Reading a minibinder's interface with a fungal ferroxidase

The starting design is a 66-residue, three-helix minibinder that lies across the strands and neighboring loops of a ferroxidase from Agaricomycotina. Every structure and outcome here is a computational prediction, and none is a measurement.

Target: MNPSPLSAEDYHKLSDRAMDNILESLEEAIDAGVGRNAEEGWESGVLTLSCGPHGTYVLNKQPPNQQIWLSSPLSGPKRYDYSLGVWFYTRDGSTLKQLMEAELAELAGESVGVWVERR

Starting design: SEEELEEKLREAYSELFEAYMEFVEANPELRAKAHKFFVKLVEEIKRKGSADIPSFYALIRELLEQ

The binder's first helix lays Y13, F17, Y20 and M21 along a surface running from the target's V46 to its P77. Its second helix brings H35, F38 and V39 against the target's T56, V58 and S71. Below, residues belong to the binder unless marked as the target's. Each mutant is made from the running best, initially the starting design, and compared with it.

Could F17L + Y20L cost the binder some of its grip? F17 rests on the target's W69, L70 and P77, while Y20 touches the target's P77 and hydrogen-bonds to its S71.

Result: Yes, the predicted grip loosens sharply, and no reliable pose emerges. Leucine offers neither a ring nor a hydroxyl, so the center of the interface probably loses both coverage and a hydrogen bond.

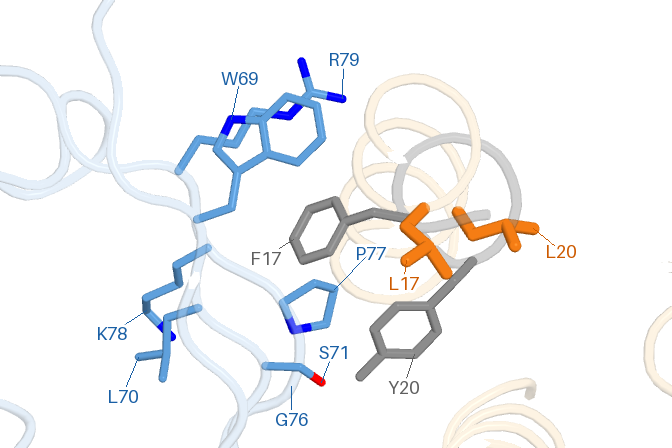
F17L + Y20L laid onto the earlier pose near the target's W69, S71 and P77, with old side chains gray, new ones orange and target residues blue. Dashes in these pictures mark polar contacts in a single prediction; a bond that most other predictions lack is treated as absent in the text.

Does E25L + V39K hurt or help? E25 forms a salt bridge with the target's R91, and V39 sits against the target's T56.

Result: It hurts predicted binding badly, leaving no trustworthy pose. Losing the charge pair or crowding a small contact with a long lysine could be responsible.

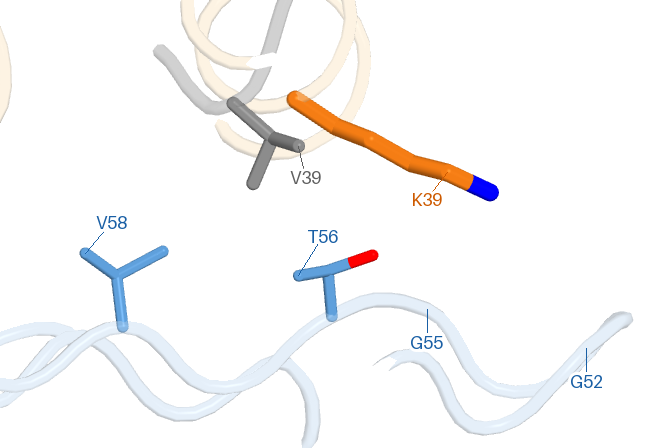
V39K beside the target's T56 and V58.

Would E6N + H35N bind better or worse than the running best? E6 touches the target's E43, and H35 hydrogen-bonds to the target's S71 and T56 backbone.

Result: Neither; predicted binding is about the same, and the starting design stays. N6 has no lasting contact, but N35 keeps both hydrogen bonds, suggesting that they matter more than histidine's ring.

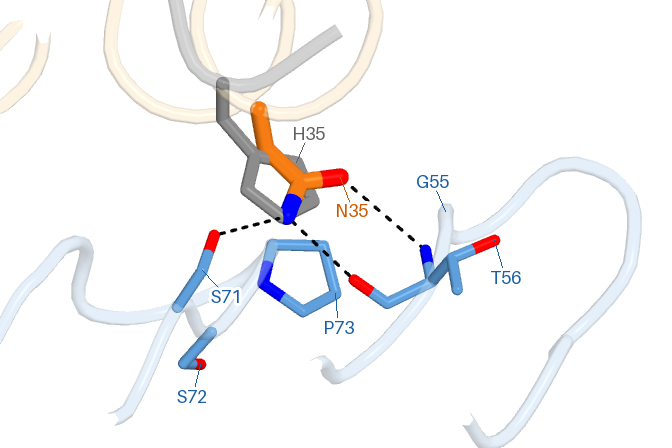
H35N near the target's T56, S71 and P73.

Could E6H + Y13Q loosen the grip? E6 lies by the target's E43, while Y13 covers the target's V46 and V58 and hydrogen-bonds to its N60.

Result: No, the predicted grip tightens, and this becomes the running best. H6 finds no steady partner and Q13 only grazes the surface, while F17 leaves the target's P77 and gains its N60 and S71. The new side chains' contacts do not explain the gain.

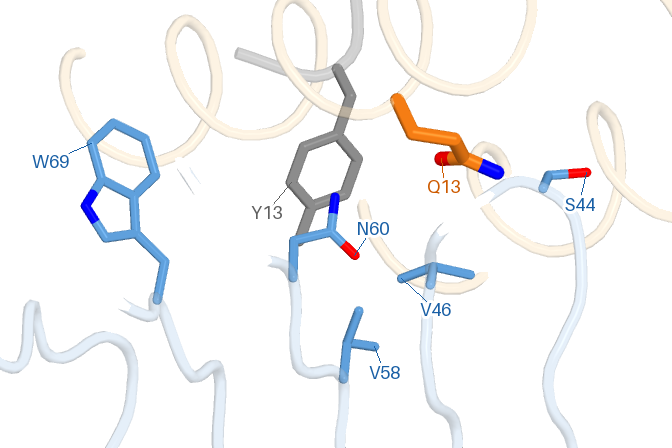
Y13Q near the target's S44, V46 and N60.

Say whether F17M + E25D + I45V hurts or helps. F17 spans the target's N60, W69, L70 and S71, E25 now pairs with the target's R79, and I45 makes no regular target contact.

Result: It hurts in the model. D25 keeps the salt bridge and V45 stays out of contact. M17 touches the target's V58, N60 and W69 but loses its L70 and S71, though the drop cannot be pinned on any one substitution.

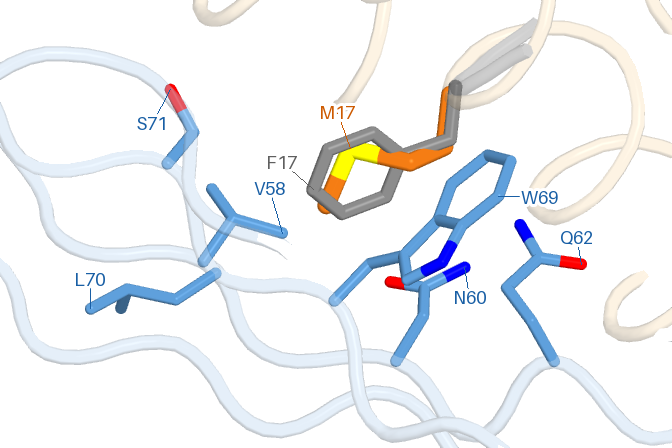
F17M among the target's V58, N60 and W69.

Is R10E + E25A + K46Y a better or worse binder? R10 touches the target's G45, E25 pairs with its R79, and K46 touches its E43 and hydrogen-bonds to its T48.

Result: Worse; predicted binding drops. E10 meets the target's S44 and Y46 lies on its E43, S44 and V46, but the salt bridge and the T48 hydrogen bond disappear. Trading two positive charges away near the target's acidic E43 may also be unfavorable.

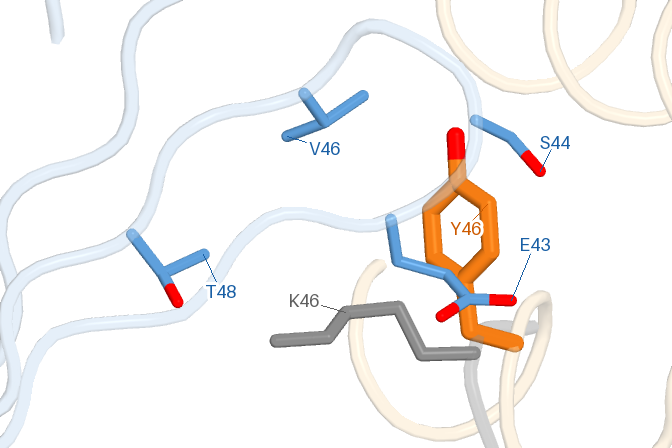
K46Y near the target's E43, S44, V46 and T48.

Could F17W + E18P + V39P weaken the hold? F17 and E18 both touch the target's W69, and V39 touches its T56.

Result: Yes, the predicted hold weakens greatly, with no dependable pose. Proline lacks the backbone NH that a helix needs, so both contacting helices are probably disturbed. That leaves tryptophan's own effect unknown.

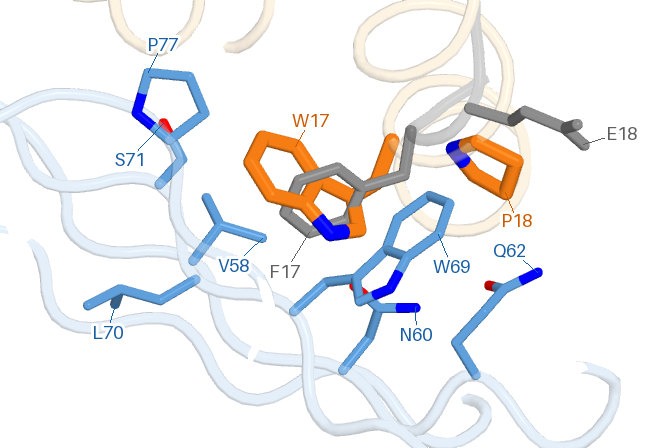
F17W + E18P near the target's N60, Q62 and W69.

Does F17G + E43D help or hurt? F17 lies between the target's N60 and W69, and the binder's E43 has no steady partner.

Result: It hurts predicted binding. D43 also finds no partner, and G17 only brushes the target's W69. Glycine likely leaves a hollow in the interface and makes the helix less stable.

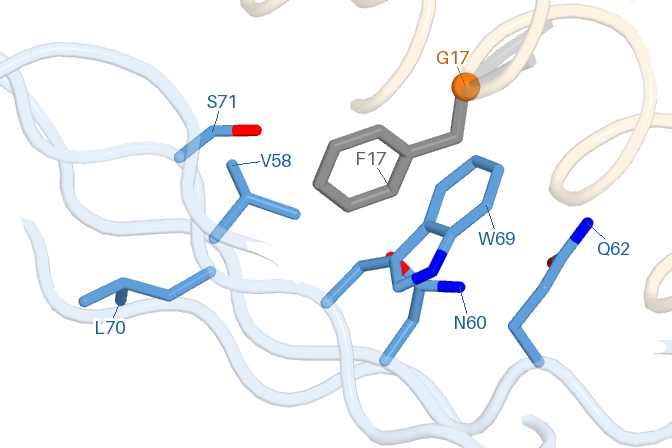
F17G near the target's N60, W69 and S71.

Would Q13Y + F17M + F38L bind better or worse? Q13 skims the target's S44, V46 and N60, F17 covers its N60, W69, L70 and S71, and F38 touches its V58 and S71.

Result: Better; predicted binding improves, and all three are carried forward. Y13 settles on the target's S44 and V46, M17 on its N60 and W69, and L38 on its V58, while H6 gains a hydrogen bond to its S44. F17M also appeared in a weaker mutant, so these side chains may work by fitting together.

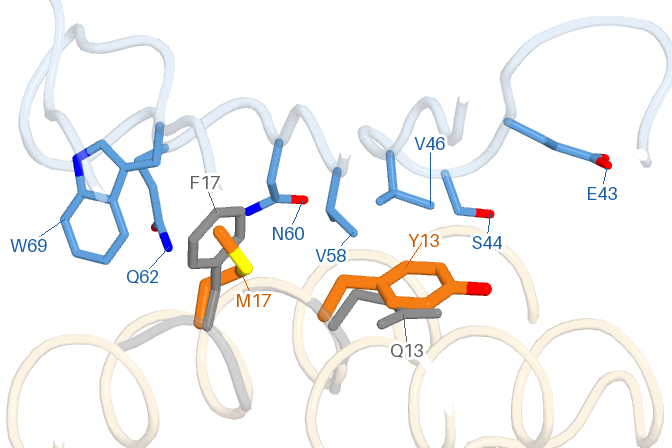
F17M + Q13Y near the target's S44, V46, N60 and W69.

Could R10Q + M17N cost some grip? R10 now lies on the target's S44, and M17 on its N60 and W69.

Result: Yes, the modelled grip loosens. Q10 makes only glancing contact with the target's S44 and G45. N17 keeps methionine's partners, but a short polar amide probably suits a tryptophan neighbor less well.

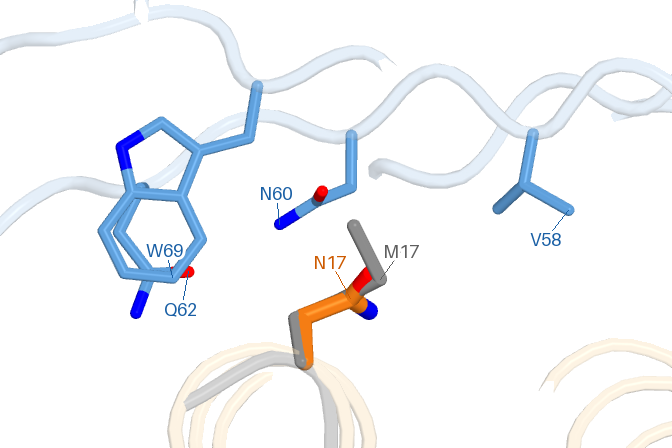
M17N beside the target's N60 and W69.

Say whether E25D + I60L hurts or helps. E25 pairs with the target's R79, and I60, in the third helix, has no regular contact with the target.

Result: It helps in the prediction, giving a new running best. D25 keeps the salt bridge, L60 stays out of contact, and R31 loses the target's G76 and P77. These contacts do not account for the gain, and E25D was also part of a weaker mutant.

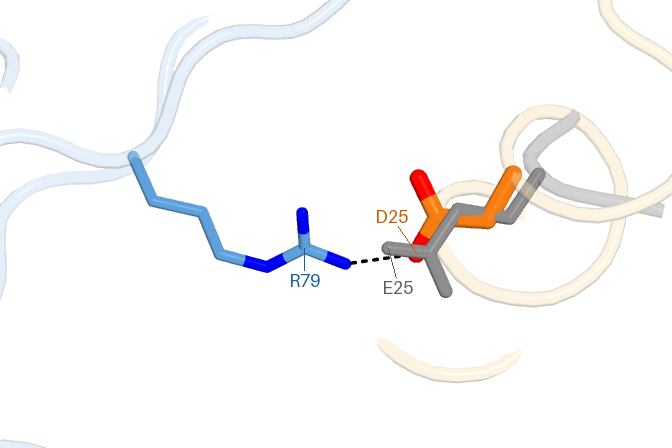
E25D beside the target's R79.

Is H6E + E18A better or worse than the running best? H6 hydrogen-bonds to the target's S44, and E18 touches its W69.

Result: Worse; computed binding drops, although both contacts survive. One possibility is that E6 brings unwelcome negative charge near the target's E43.

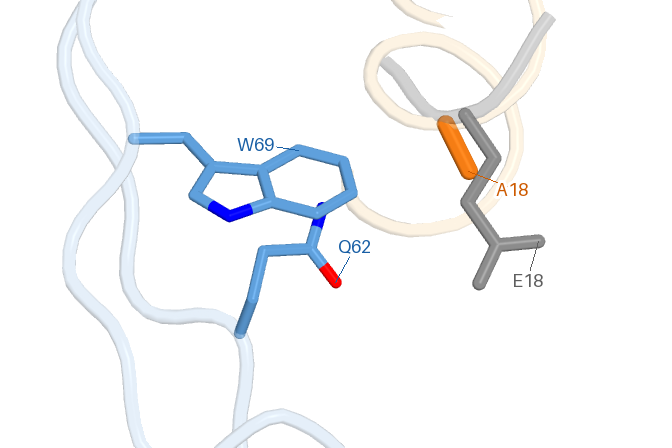
E18A near the target's Q62 and W69.

Could R31H + L38Y loosen the grip? R31 reaches the target's S75, and L38 rests on its V58.

Result: Yes, the predicted grip loosens. H31 only skims the target's G76 and P77, while Y38 touches its V58 and S71. Histidine may be too short to replace arginine, or tyrosine's hydroxyl may fit poorly.

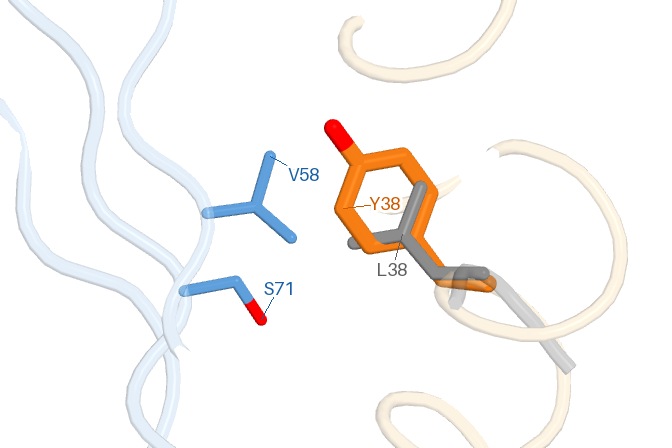
L38Y beside the target's V58 and S71.

Does H6E + R10E hurt or help? Both existing side chains meet the target's S44, H6 through a hydrogen bond.

Result: It hurts predicted binding. Both glutamates still touch that serine and the hydrogen bond remains, which points toward charge: they may repel each other and the target's E43.

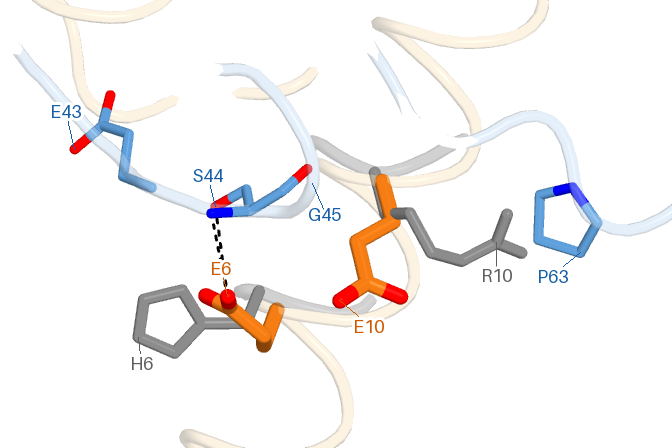
H6E + R10E near the target's E43, S44 and G45.

Would R10E + E43F bind better or worse? R10 touches the target's S44, while the binder's E43 has no lasting target contact.

Result: Worse, by prediction. E10 stays on the serine and F43 reaches the target's T48 and T56, but K46 loses its hydrogen bond to that T48. The new ring may displace a useful contact, and an acid at position 10 is again a suspect.

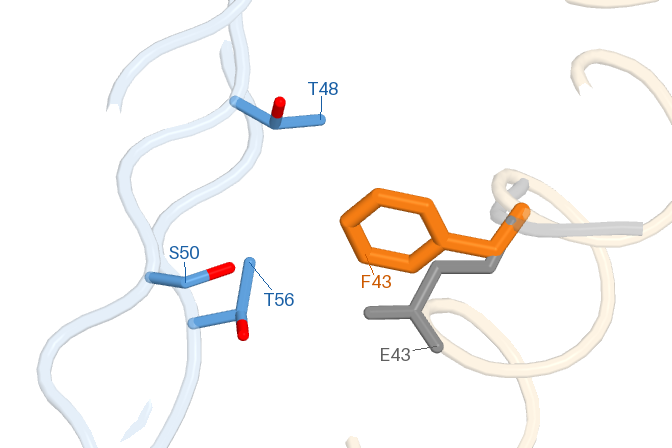
E43F near the target's T48, S50 and T56.

Could Y20F + E43F cost the binder its grip? Y20 touches the target's P77 and hydrogen-bonds to its S71, and the binder's E43 is unpartnered.

Result: Yes, the predicted grip loosens severely and the pose shifts. Neither phenylalanine holds a steady contact, and H6, R10 and Y13 all leave the target's S44. The missing tyrosine hydroxyl plausibly helps set the binder's position.

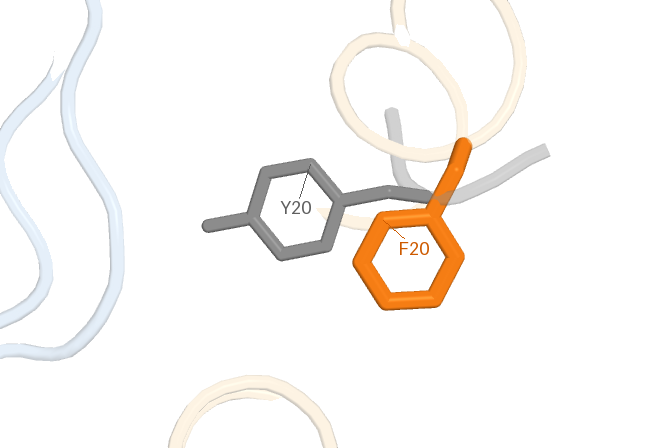
Y20F with the old binder laid onto the new pose, where no target residue is close enough to be drawn.

Say whether E18A + Y20F + E43F hurts or helps. In the running best, E18 touches the target's W69, Y20 bonds to its S71, and the binder's E43 remains free.

Result: It hurts predicted binding, though less than the previous mutant. A18 touches the target's W69, F43 its T48, and F20 its S71 without a hydrogen bond. E18A softens the loss for reasons the contacts leave unclear, so the hydroxyl seems useful but not indispensable for docking.

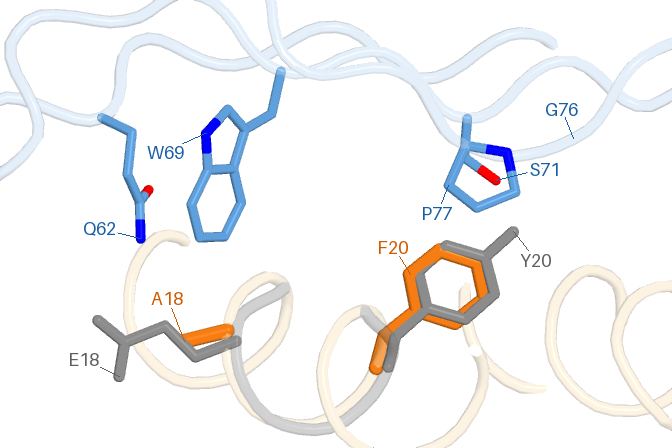
Y20F + E18A near the target's W69, S71 and P77.

Is L9K + R61Q a better or worse binder? L9 grazes the target's S44, and R61, in the third helix, has no steady partner.

Result: Neither; predicted binding is about the same, and the running best stays. Q61 remains out of contact, while K9 forms a salt bridge with the target's E43. Water may blunt this charge pair at the interface's edge, and S14 also loses its backbone hydrogen bond to the target's Q62.

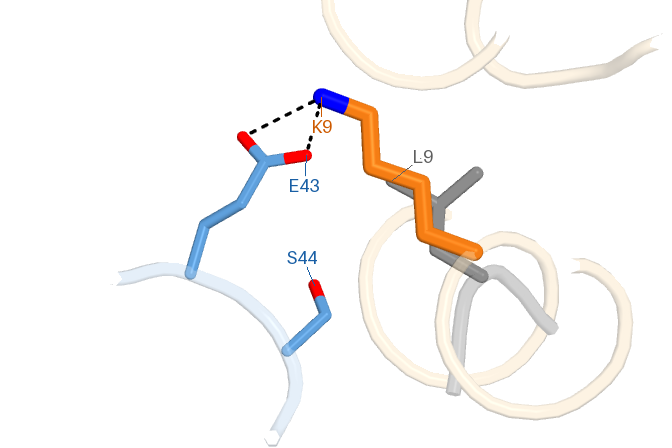
L9K beside the target's E43 and S44.

The best design overall is the one that emerges from E25D + I60L. It differs from the start by E6H + F17M + E25D + F38L + I60L, with tyrosine restored at position 13. It is predicted to bind far better than the starting design, with a confidently modelled interface.

Final design: SEEELHEKLREAYSELMEAYMEFVDANPELRAKAHKFLVKLVEEIKRKGSADIPSFYALLRELLEQ

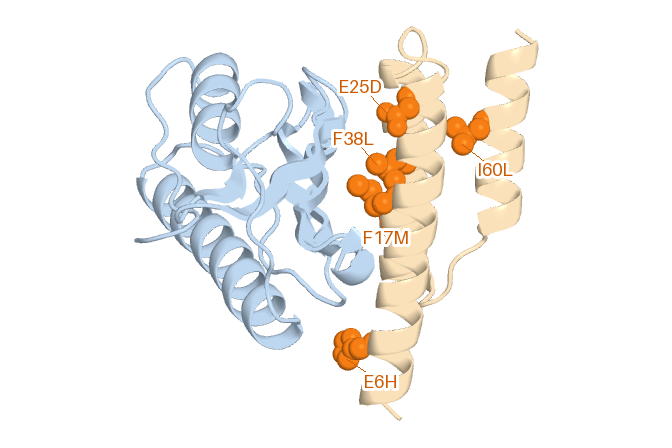
The final complex, with the target pale blue, the binder pale orange and side chains that differ from the start as orange spheres.

What does this target want from a binder? Since substitutions always come in groups, the preferences are inferences. The predictions favor a nonpolar center, with methionine or phenylalanine at 17 against the target's N60 and W69, leucine at 38 on its V58, and valine at 39 on its T56. M21 and V24 cover the target's P77, though neither is varied. Tyrosine at 13 suits the final combination, but glutamine can also serve.

Around that center, the predictions favor tyrosine at 20 and histidine or asparagine at 35 to hydrogen-bond with the target's S71. They also favor an acid at 25 facing the target's R79, H6 and R10 by its S44, R31 by its S75, and K46 bonded to its T48. They argue against acids at 6 and 10, glycine or asparagine at 17, phenylalanine at 43, loss of the hydroxyl at 20, and proline within the contacting helices.